# Redesigning a minibinder against a DUF4351 protein

Our target is a DUF4351 domain-containing protein from a Poribacteria bacterium.

Target sequence: MQESPFYEIIMQRGIERGIEQGALQNCIKNILSILTERFPLSDTEPVAEILEPIQDLDRLSELHRKAVQTSSIDSFLQEVETQEK

Starting minibinder: SEEEERKIIKELLRIIEREAKKLKKPKEKRKGKEVIEILRKGEINKEHLKRIHYIILVMMIRGHKAADELAALWERLAAEVVAAQ

Computed backbone of the complex, before any changes:
């Protein structure tokens, strides 16, 4: 029943990666949910394409706050692009 | 007003016809053709606004310089459509 140390290292890295990806996806989901609720005349699918590759949770948390504050989806996209640079 | 709405639709159609030719992805090309048809018929409801905005957001993400002008026209169109409700 004792697993090798190598197996434990691989399993732990997989768990940590899974937790990180779950947190990223949950934040993206929350951002999209806010935008959809605030701007029901807009389709947020293009925004999902821009958010999906972001792997920085602090950055997504900042974008979450901006999604609450933005005046339009267009302004939100411009803010996303500006801060990427 | 109906005259203002028609003017906005005409300008959106002119720009979108030009910019849609630059789209590469099959789904985006298909959605662009749908939007051109919607604008040509000229009777715009809230669902149509959503489809029109989708293509404008795609063009913005793809770096079309006309995207800001399109977004401004869309906001004016949305105001006219909502006011008519």
């Amino acid at each position: 029943m004792q697993e090798s140390p190598f197996y434990e290292i691989i399993m732990q890295r997989g768990i940590e990666r899974g937790i990180e990806q779950g947190a990223l996806q949950n934040c993206i989901k929350n951002i999209l949910s806010i935008l959809t609720e605030r701007f029901p005349l807009s389709d947020t699918e293009p925004v999902a394409e821009i958010l999906e590759p972001i792997q920085d949770l602090d950055r997504l948390s900042e974008l979450h706050r901006k999604a609450v504050q933005t005046s339009s989806i267009d302004s939100f996209l411009q803010e996303v692009e500006t801060q990427e640079k | 007003s109906e005259e203002e709405e028609r003017k906005i639709i005409k300008e959106l159609l002119r720009i979108i016809e030009r910019e849609a030719k630059k789209l590469k992805k099959p789904k985006e090309k298909r959605k662009g053709k749908e939007v051109i048809e919607i604008l040509r018929k000229g009777e715009i409801n809230k669902e149509h606004l959503k489809r029109i905005h989708y293509i404008i957001l795609v063009m913005m993400i793809r770096g079309h310089k006309a995207a800001d002008e399109l977004a401004a026209l869309w906001e004016r169109l949305a105001a006219e459509v909502v006011a008519a409700q």

Every structure and outcome here comes from computation, and none from experiment.

## 1. K50W

We begin in the binder's third helix, where K50 rests against the target's loop residues L41 and S42. K50W is predicted to weaken binding severely. The model can no longer place the binder with confidence, so we have no new contacts to inspect. Perhaps a rigid indole cannot follow the loop as a flexible lysine does.

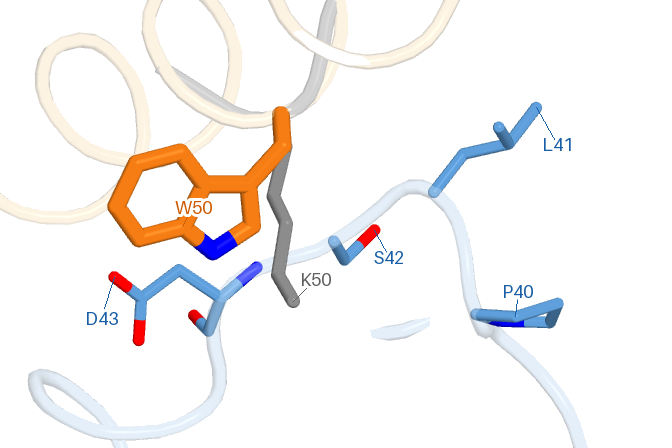
K50W laid onto the earlier pose near target P40 to D43, with the old side chain gray, the new one orange and target residues blue. Only one of the repeated predictions is pictured each time, with dashes for its possible hydrogen bonds; the text counts only contacts that most of the models share.

## 2. Y54L

One turn along, the binder's Y54 covers target D43 and P46. For the Y54L variant, predicted affinity declines steeply, and no reliable complex emerges. Leucine is hydrophobic, but it probably replaces neither the ring's flat face against proline nor the polar tip that suits acidic surroundings.

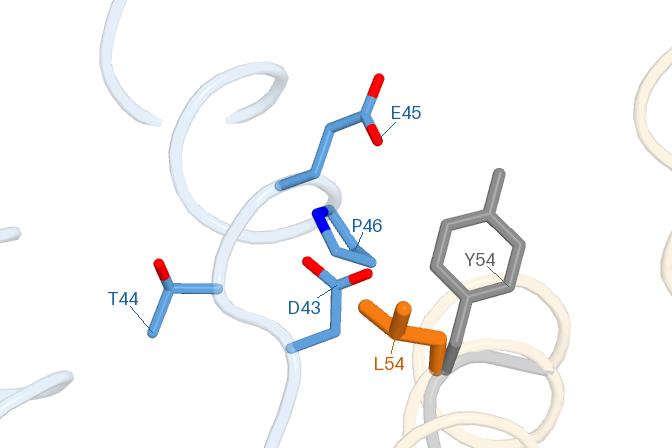
Y54L overlaid on the earlier pose, beside target D43, E45 and P46.

## 3. D68Q+E75I

Now to the binder's fourth helix. D68 hydrogen-bonds to target Q78, while E75 sits near the like charge of target D74. The predicted consequence of D68Q+E75I is greatly weakened binding, with an uncertain pose. Removing a repulsion sounds helpful, but the longer glutamine or the branched isoleucine may cost more, and we cannot separate them.

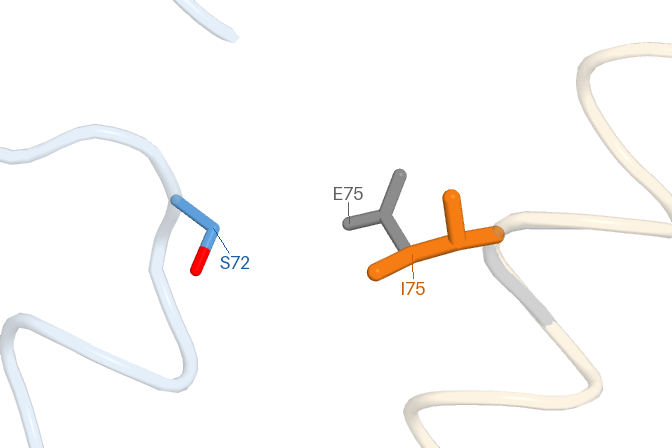
E75I near target S72, superimposed on the earlier pose.

## 4. L49W+I61F

The binder's L49 only grazes target L41, whereas its I61 nestles against target P46, I50 and L77. The L49W+I61F variant is predicted to bind far less tightly than the working design, which is still our starting sequence. Its placement is unresolved. Both substitutions add aromatic bulk, and either might crowd the fit.

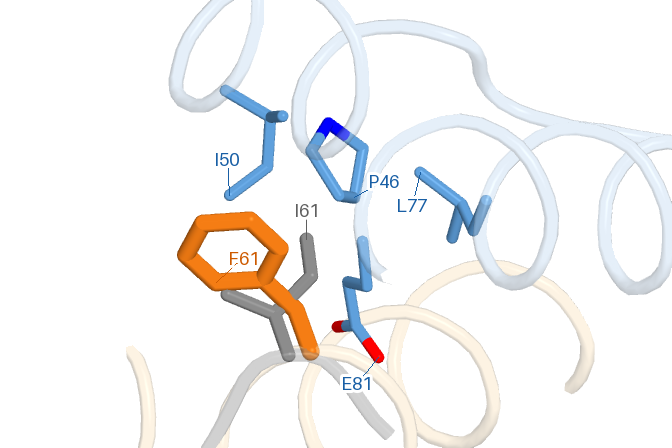
I61F laid onto the earlier pose among target P46, I50, L77 and E81.

## 5. E75V+V82L

This round again removes the binder's acid near target D74, and also enlarges V82, which just brushes target L41. E75V+V82L badly compromises predicted affinity, leaving no trustworthy pose. Valine is a poor helix former, which could matter, but the original contacts offer little explanation.

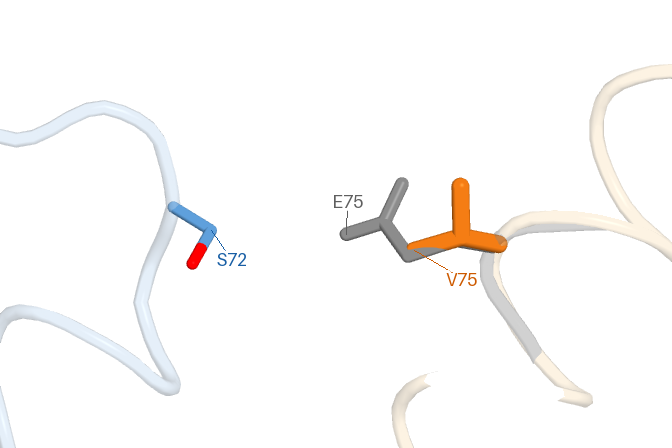
E75V beside target S72, overlaid on the earlier pose.

## 6. K50I

Back at the binder's K50, alongside target L41 and S42, we try a smaller hydrophobe. With K50I in place, the model suggests much worse binding and settles on no clear arrangement. Bulk alone, then, seems an incomplete explanation for tryptophan. Both replacements lose lysine's flexibility and its positive charge, facing an acidic target surface.

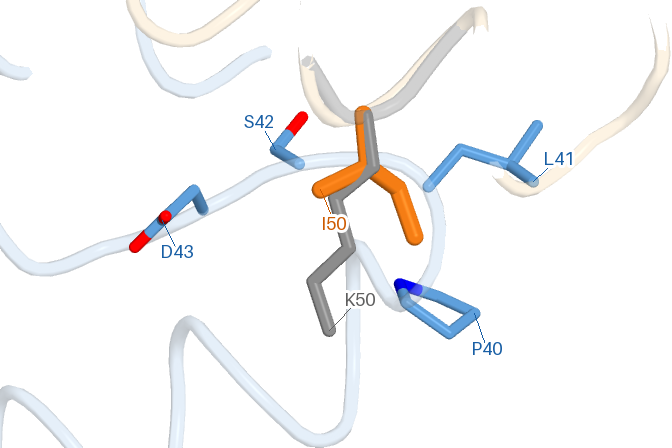
K50I superimposed on the earlier pose, next to target P40 to D43.

## 7. K50E+M60S

Here we reverse the charge beside target L41 and S42, and shorten the binder's M60, which lies against target D74 and L77. K50E+M60S is expected to weaken binding sharply, and the docking is unreliable. Glutamate could be repelled by target D43, and serine could leave L77 uncovered. Either or both may be responsible.

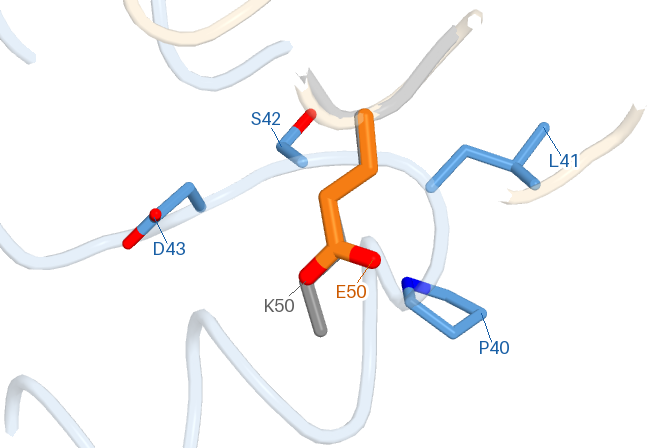
K50E laid onto the earlier pose by target P40 to D43.

## 8. H53Q

The binder's H53 leans on target S42 and hydrogen-bonds to both S42 and D74. For the H53Q variant, computed affinity falls a long way, without a dependable complex. Glutamine can hydrogen-bond too, so the ring's particular geometry may be what lets histidine bridge these separate stretches of the target.

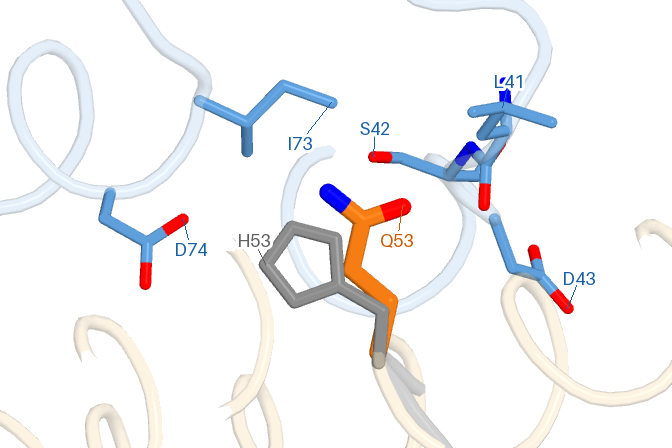
H53Q overlaid on the earlier pose, between target S42 and D74.

## 9. L57A

The binder's L57 sits centrally, touching target P46, I73 and L77. The predicted consequence of L57A is roughly preserved binding, and we keep leucine. Alanine reaches only P46. Meanwhile the binder's H53 trades its hydrogen bond to target S42 for one to the D43 backbone and picks up contact with I73. That adjustment may compensate for the missing bulk.

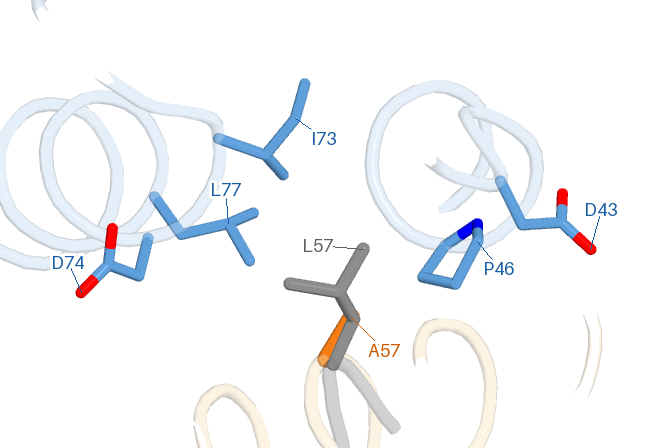
L57A with target D43, P46, I73, D74 and L77.

## 10. H53R

We return to the binder's histidine bridging target S42 and D74, this time offering a positive charge. The H53R variant is predicted to bind far less tightly than the working design, in no well-defined position. Arginine could in principle pair with D74, but like glutamine it lacks the compact ring this site seems to prefer.

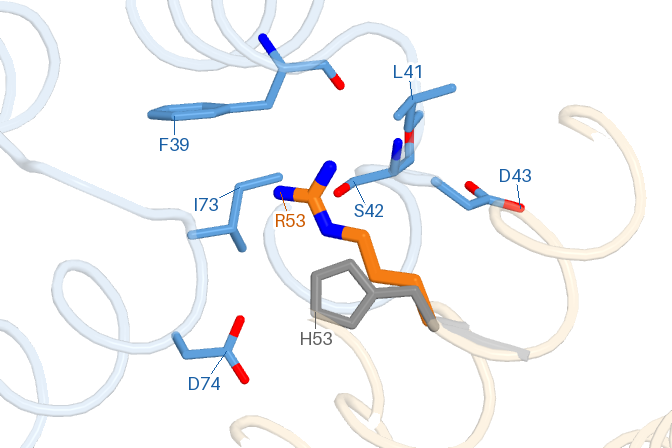
H53R superimposed on the earlier pose, with target F39, S42, D43 and D74 nearby.

## 11. L57K+E75D

Next we put a charge at binder position 57, which faces target P46, I73 and L77, and shorten the binder's acid near target D74. L57K+E75D heavily compromises predicted affinity, and the pose becomes doubtful. A site that tolerates alanine may still reject a buried charge, although the aspartate could also contribute.

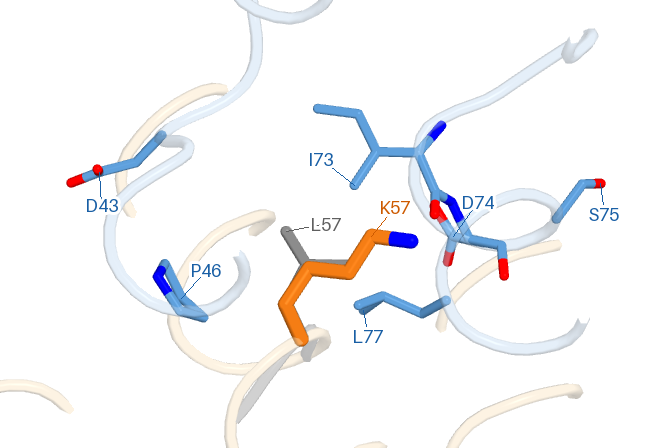
L57K laid onto the earlier pose near target P46, I73 and L77.

## 12. K50R+Y54T

These substitutions change the binder's contacts with target L41 and S42, and with D43 and P46, respectively. With K50R+Y54T in place, binding is modelled as much worse, with no convincing pose. Arginine keeps the charge, but we cannot judge it alone, because threonine removes the ring whose loss already looked costly in Y54L.

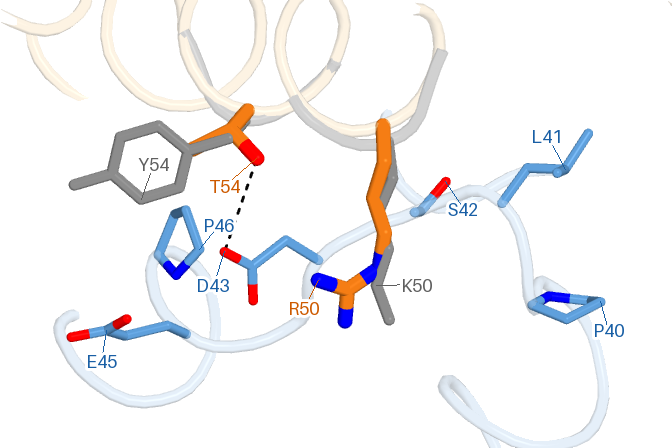
K50R+Y54T with target P40, L41, S42, D43, E45 and P46.

## 13. D68N+E75R

Consider again the binder's D68, bonded to target Q78, and E75, close to target D74. D68N+E75R is predicted to improve binding, and it becomes the working design.

N68 keeps the hydrogen bond to Q78, using a neutral side chain about the size of aspartate. R75 forms a salt bridge with D74, turning repulsion into attraction. Both substitutions make the binder less negative, which plausibly suits this acidic target, but the credit belongs to the pair.

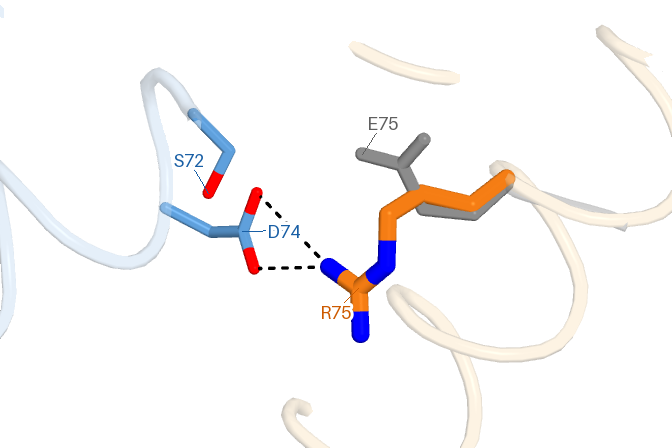
E75R with target S72 and D74.

## 14. M60R

On that new background, we change the binder's M60, which lies along target D74 and L77. For the M60R variant, predicted affinity improves, and we carry it forward too.

R60 retains both contacts, reaches target Q78 and forms a salt bridge with D74, while the binder's R75 gives up its own bridge to that residue. Arginine probably suits this mixed surface because its hydrocarbon stem can cover leucine while its tip meets the acid.

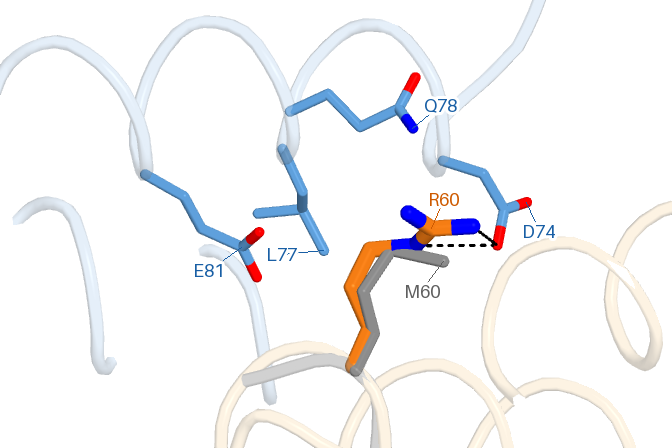
M60R with target D74, L77, Q78 and E81.

## 15. R14E

The binder's R14, in the first helix, makes no lasting contact with the target. The predicted consequence of R14E is essentially preserved binding, so the working design stays. Glutamate makes no steady contact either, suggesting that charge matters mainly close to the interface.

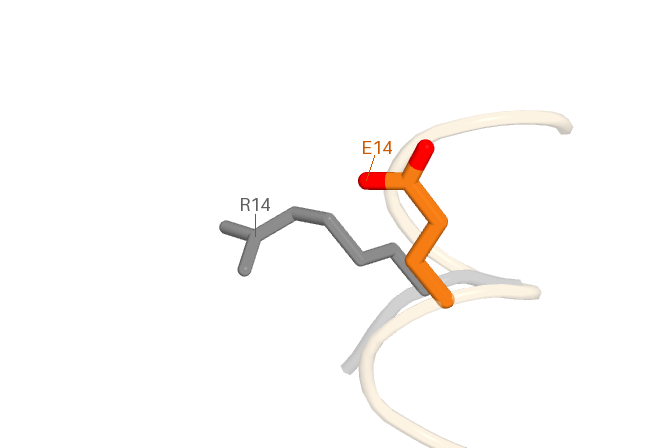
R14E, with no target residue near enough to draw.

## 16. I61L+R75F

The binder's I61 touches target P46, I50 and L77, and its R75 now only skims target S72. The I61L+R75F variant is predicted to bind about as tightly as the working design, and we do not adopt it.

L61 keeps the same hydrophobic partners, and F75 settles against S72. Elsewhere, the binder's K25 loses its salt bridge to target E49, and its H53 and R60 lose close packing with target S42 and D74, respectively. Gains and losses may cancel. With R60 present, position 75 apparently need not be positive.

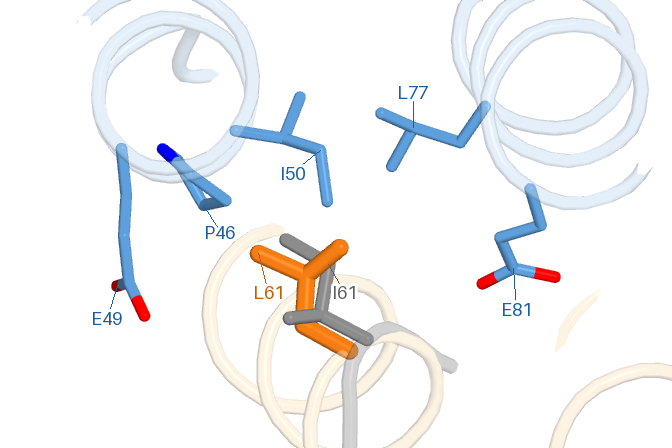
I61L with target P46, E49, I50, L77 and E81.

## 17. K25T

In the working design, the binder's loop residue K25 forms a salt bridge with target E49. K25T largely spares predicted affinity, and we retain lysine. Threonine has no steady partner, but the unfavorable approach of binder E28 to target E49 also disappears. Losing an attraction and a repulsion together may leave little net change.

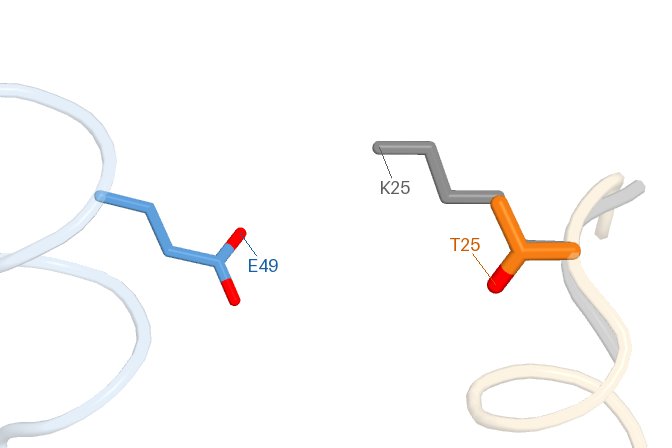
K25T with target E49.

## 18. Y54Q

We revisit the binder's tyrosine over target D43 and P46 with a polar replacement. With Y54Q in place, the model suggests worse binding, so tyrosine stays.

Q54 still touches both residues and hydrogen-bonds to target D43 and E45, and the binder's K31 gains a salt bridge to E45. Yet these additions apparently do not repay the loss of the ring, which fits the leucine and threonine variants too.

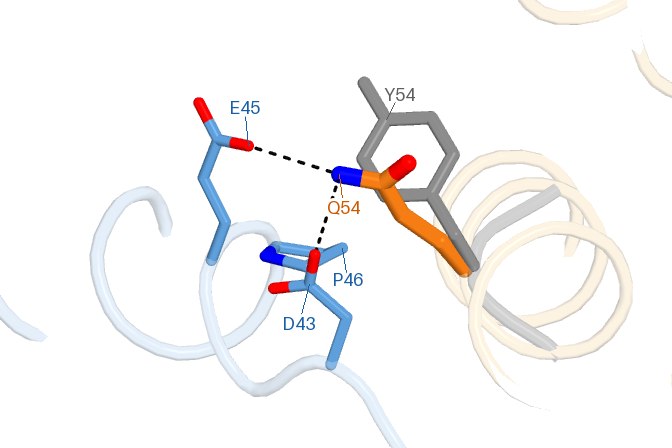
Y54Q with target D43, E45 and P46.

## What this target wants

The best design is the one from round 14, carrying M60R+D68N+E75R. It has a confidently modelled interface and is predicted to bind far better than the start.

Final sequence: SEEEERKIIKELLRIIEREAKKLKKPKEKRKGKEVIEILRKGEINKEHLKRIHYIILVMRIRGHKAANELAALWRRLAAEVVAAQ

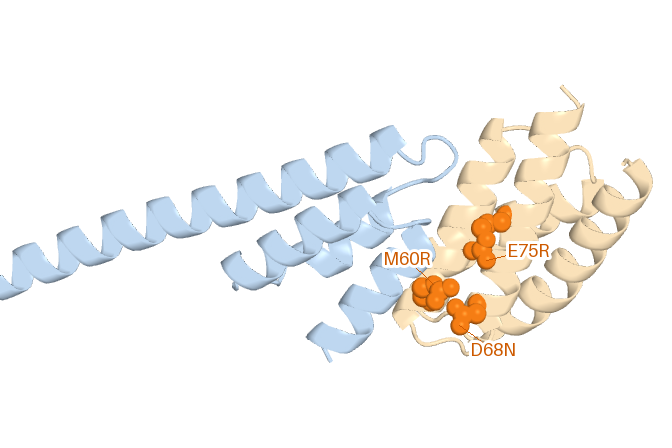
The final complex, with the target pale blue, the binder pale orange and the changed side chains as orange spheres.

The predictions favor an interface carried by the binder's third helix. Keep K50 against the target's L41 and S42, H53 bridging target S42 and D74, and the Y54 ring over target D43 and P46. Every variant that alters one of these fares worse.

For the target's hydrophobic patch of P46, I50, I73 and L77, they favor aliphatic side chains at binder positions 57 and 61. Alanine is tolerated at 57, as is leucine at 61 alongside R75F. Lysine at 57 and phenylalanine at 61 are suspect, though each appears only in a pair.

Around that patch, the modelled gains come from matching the target's acidity: R60 reaching across target L77 to D74, and the pair that keeps a hydrogen bond to target Q78 through N68 while removing the binder's acid at 75. Binder positions 14 and 25 look more permissive. Above all, the predictions argue against placing negative charge near target D74, and against giving up a well-fitted ring for extra hydrogen bonds.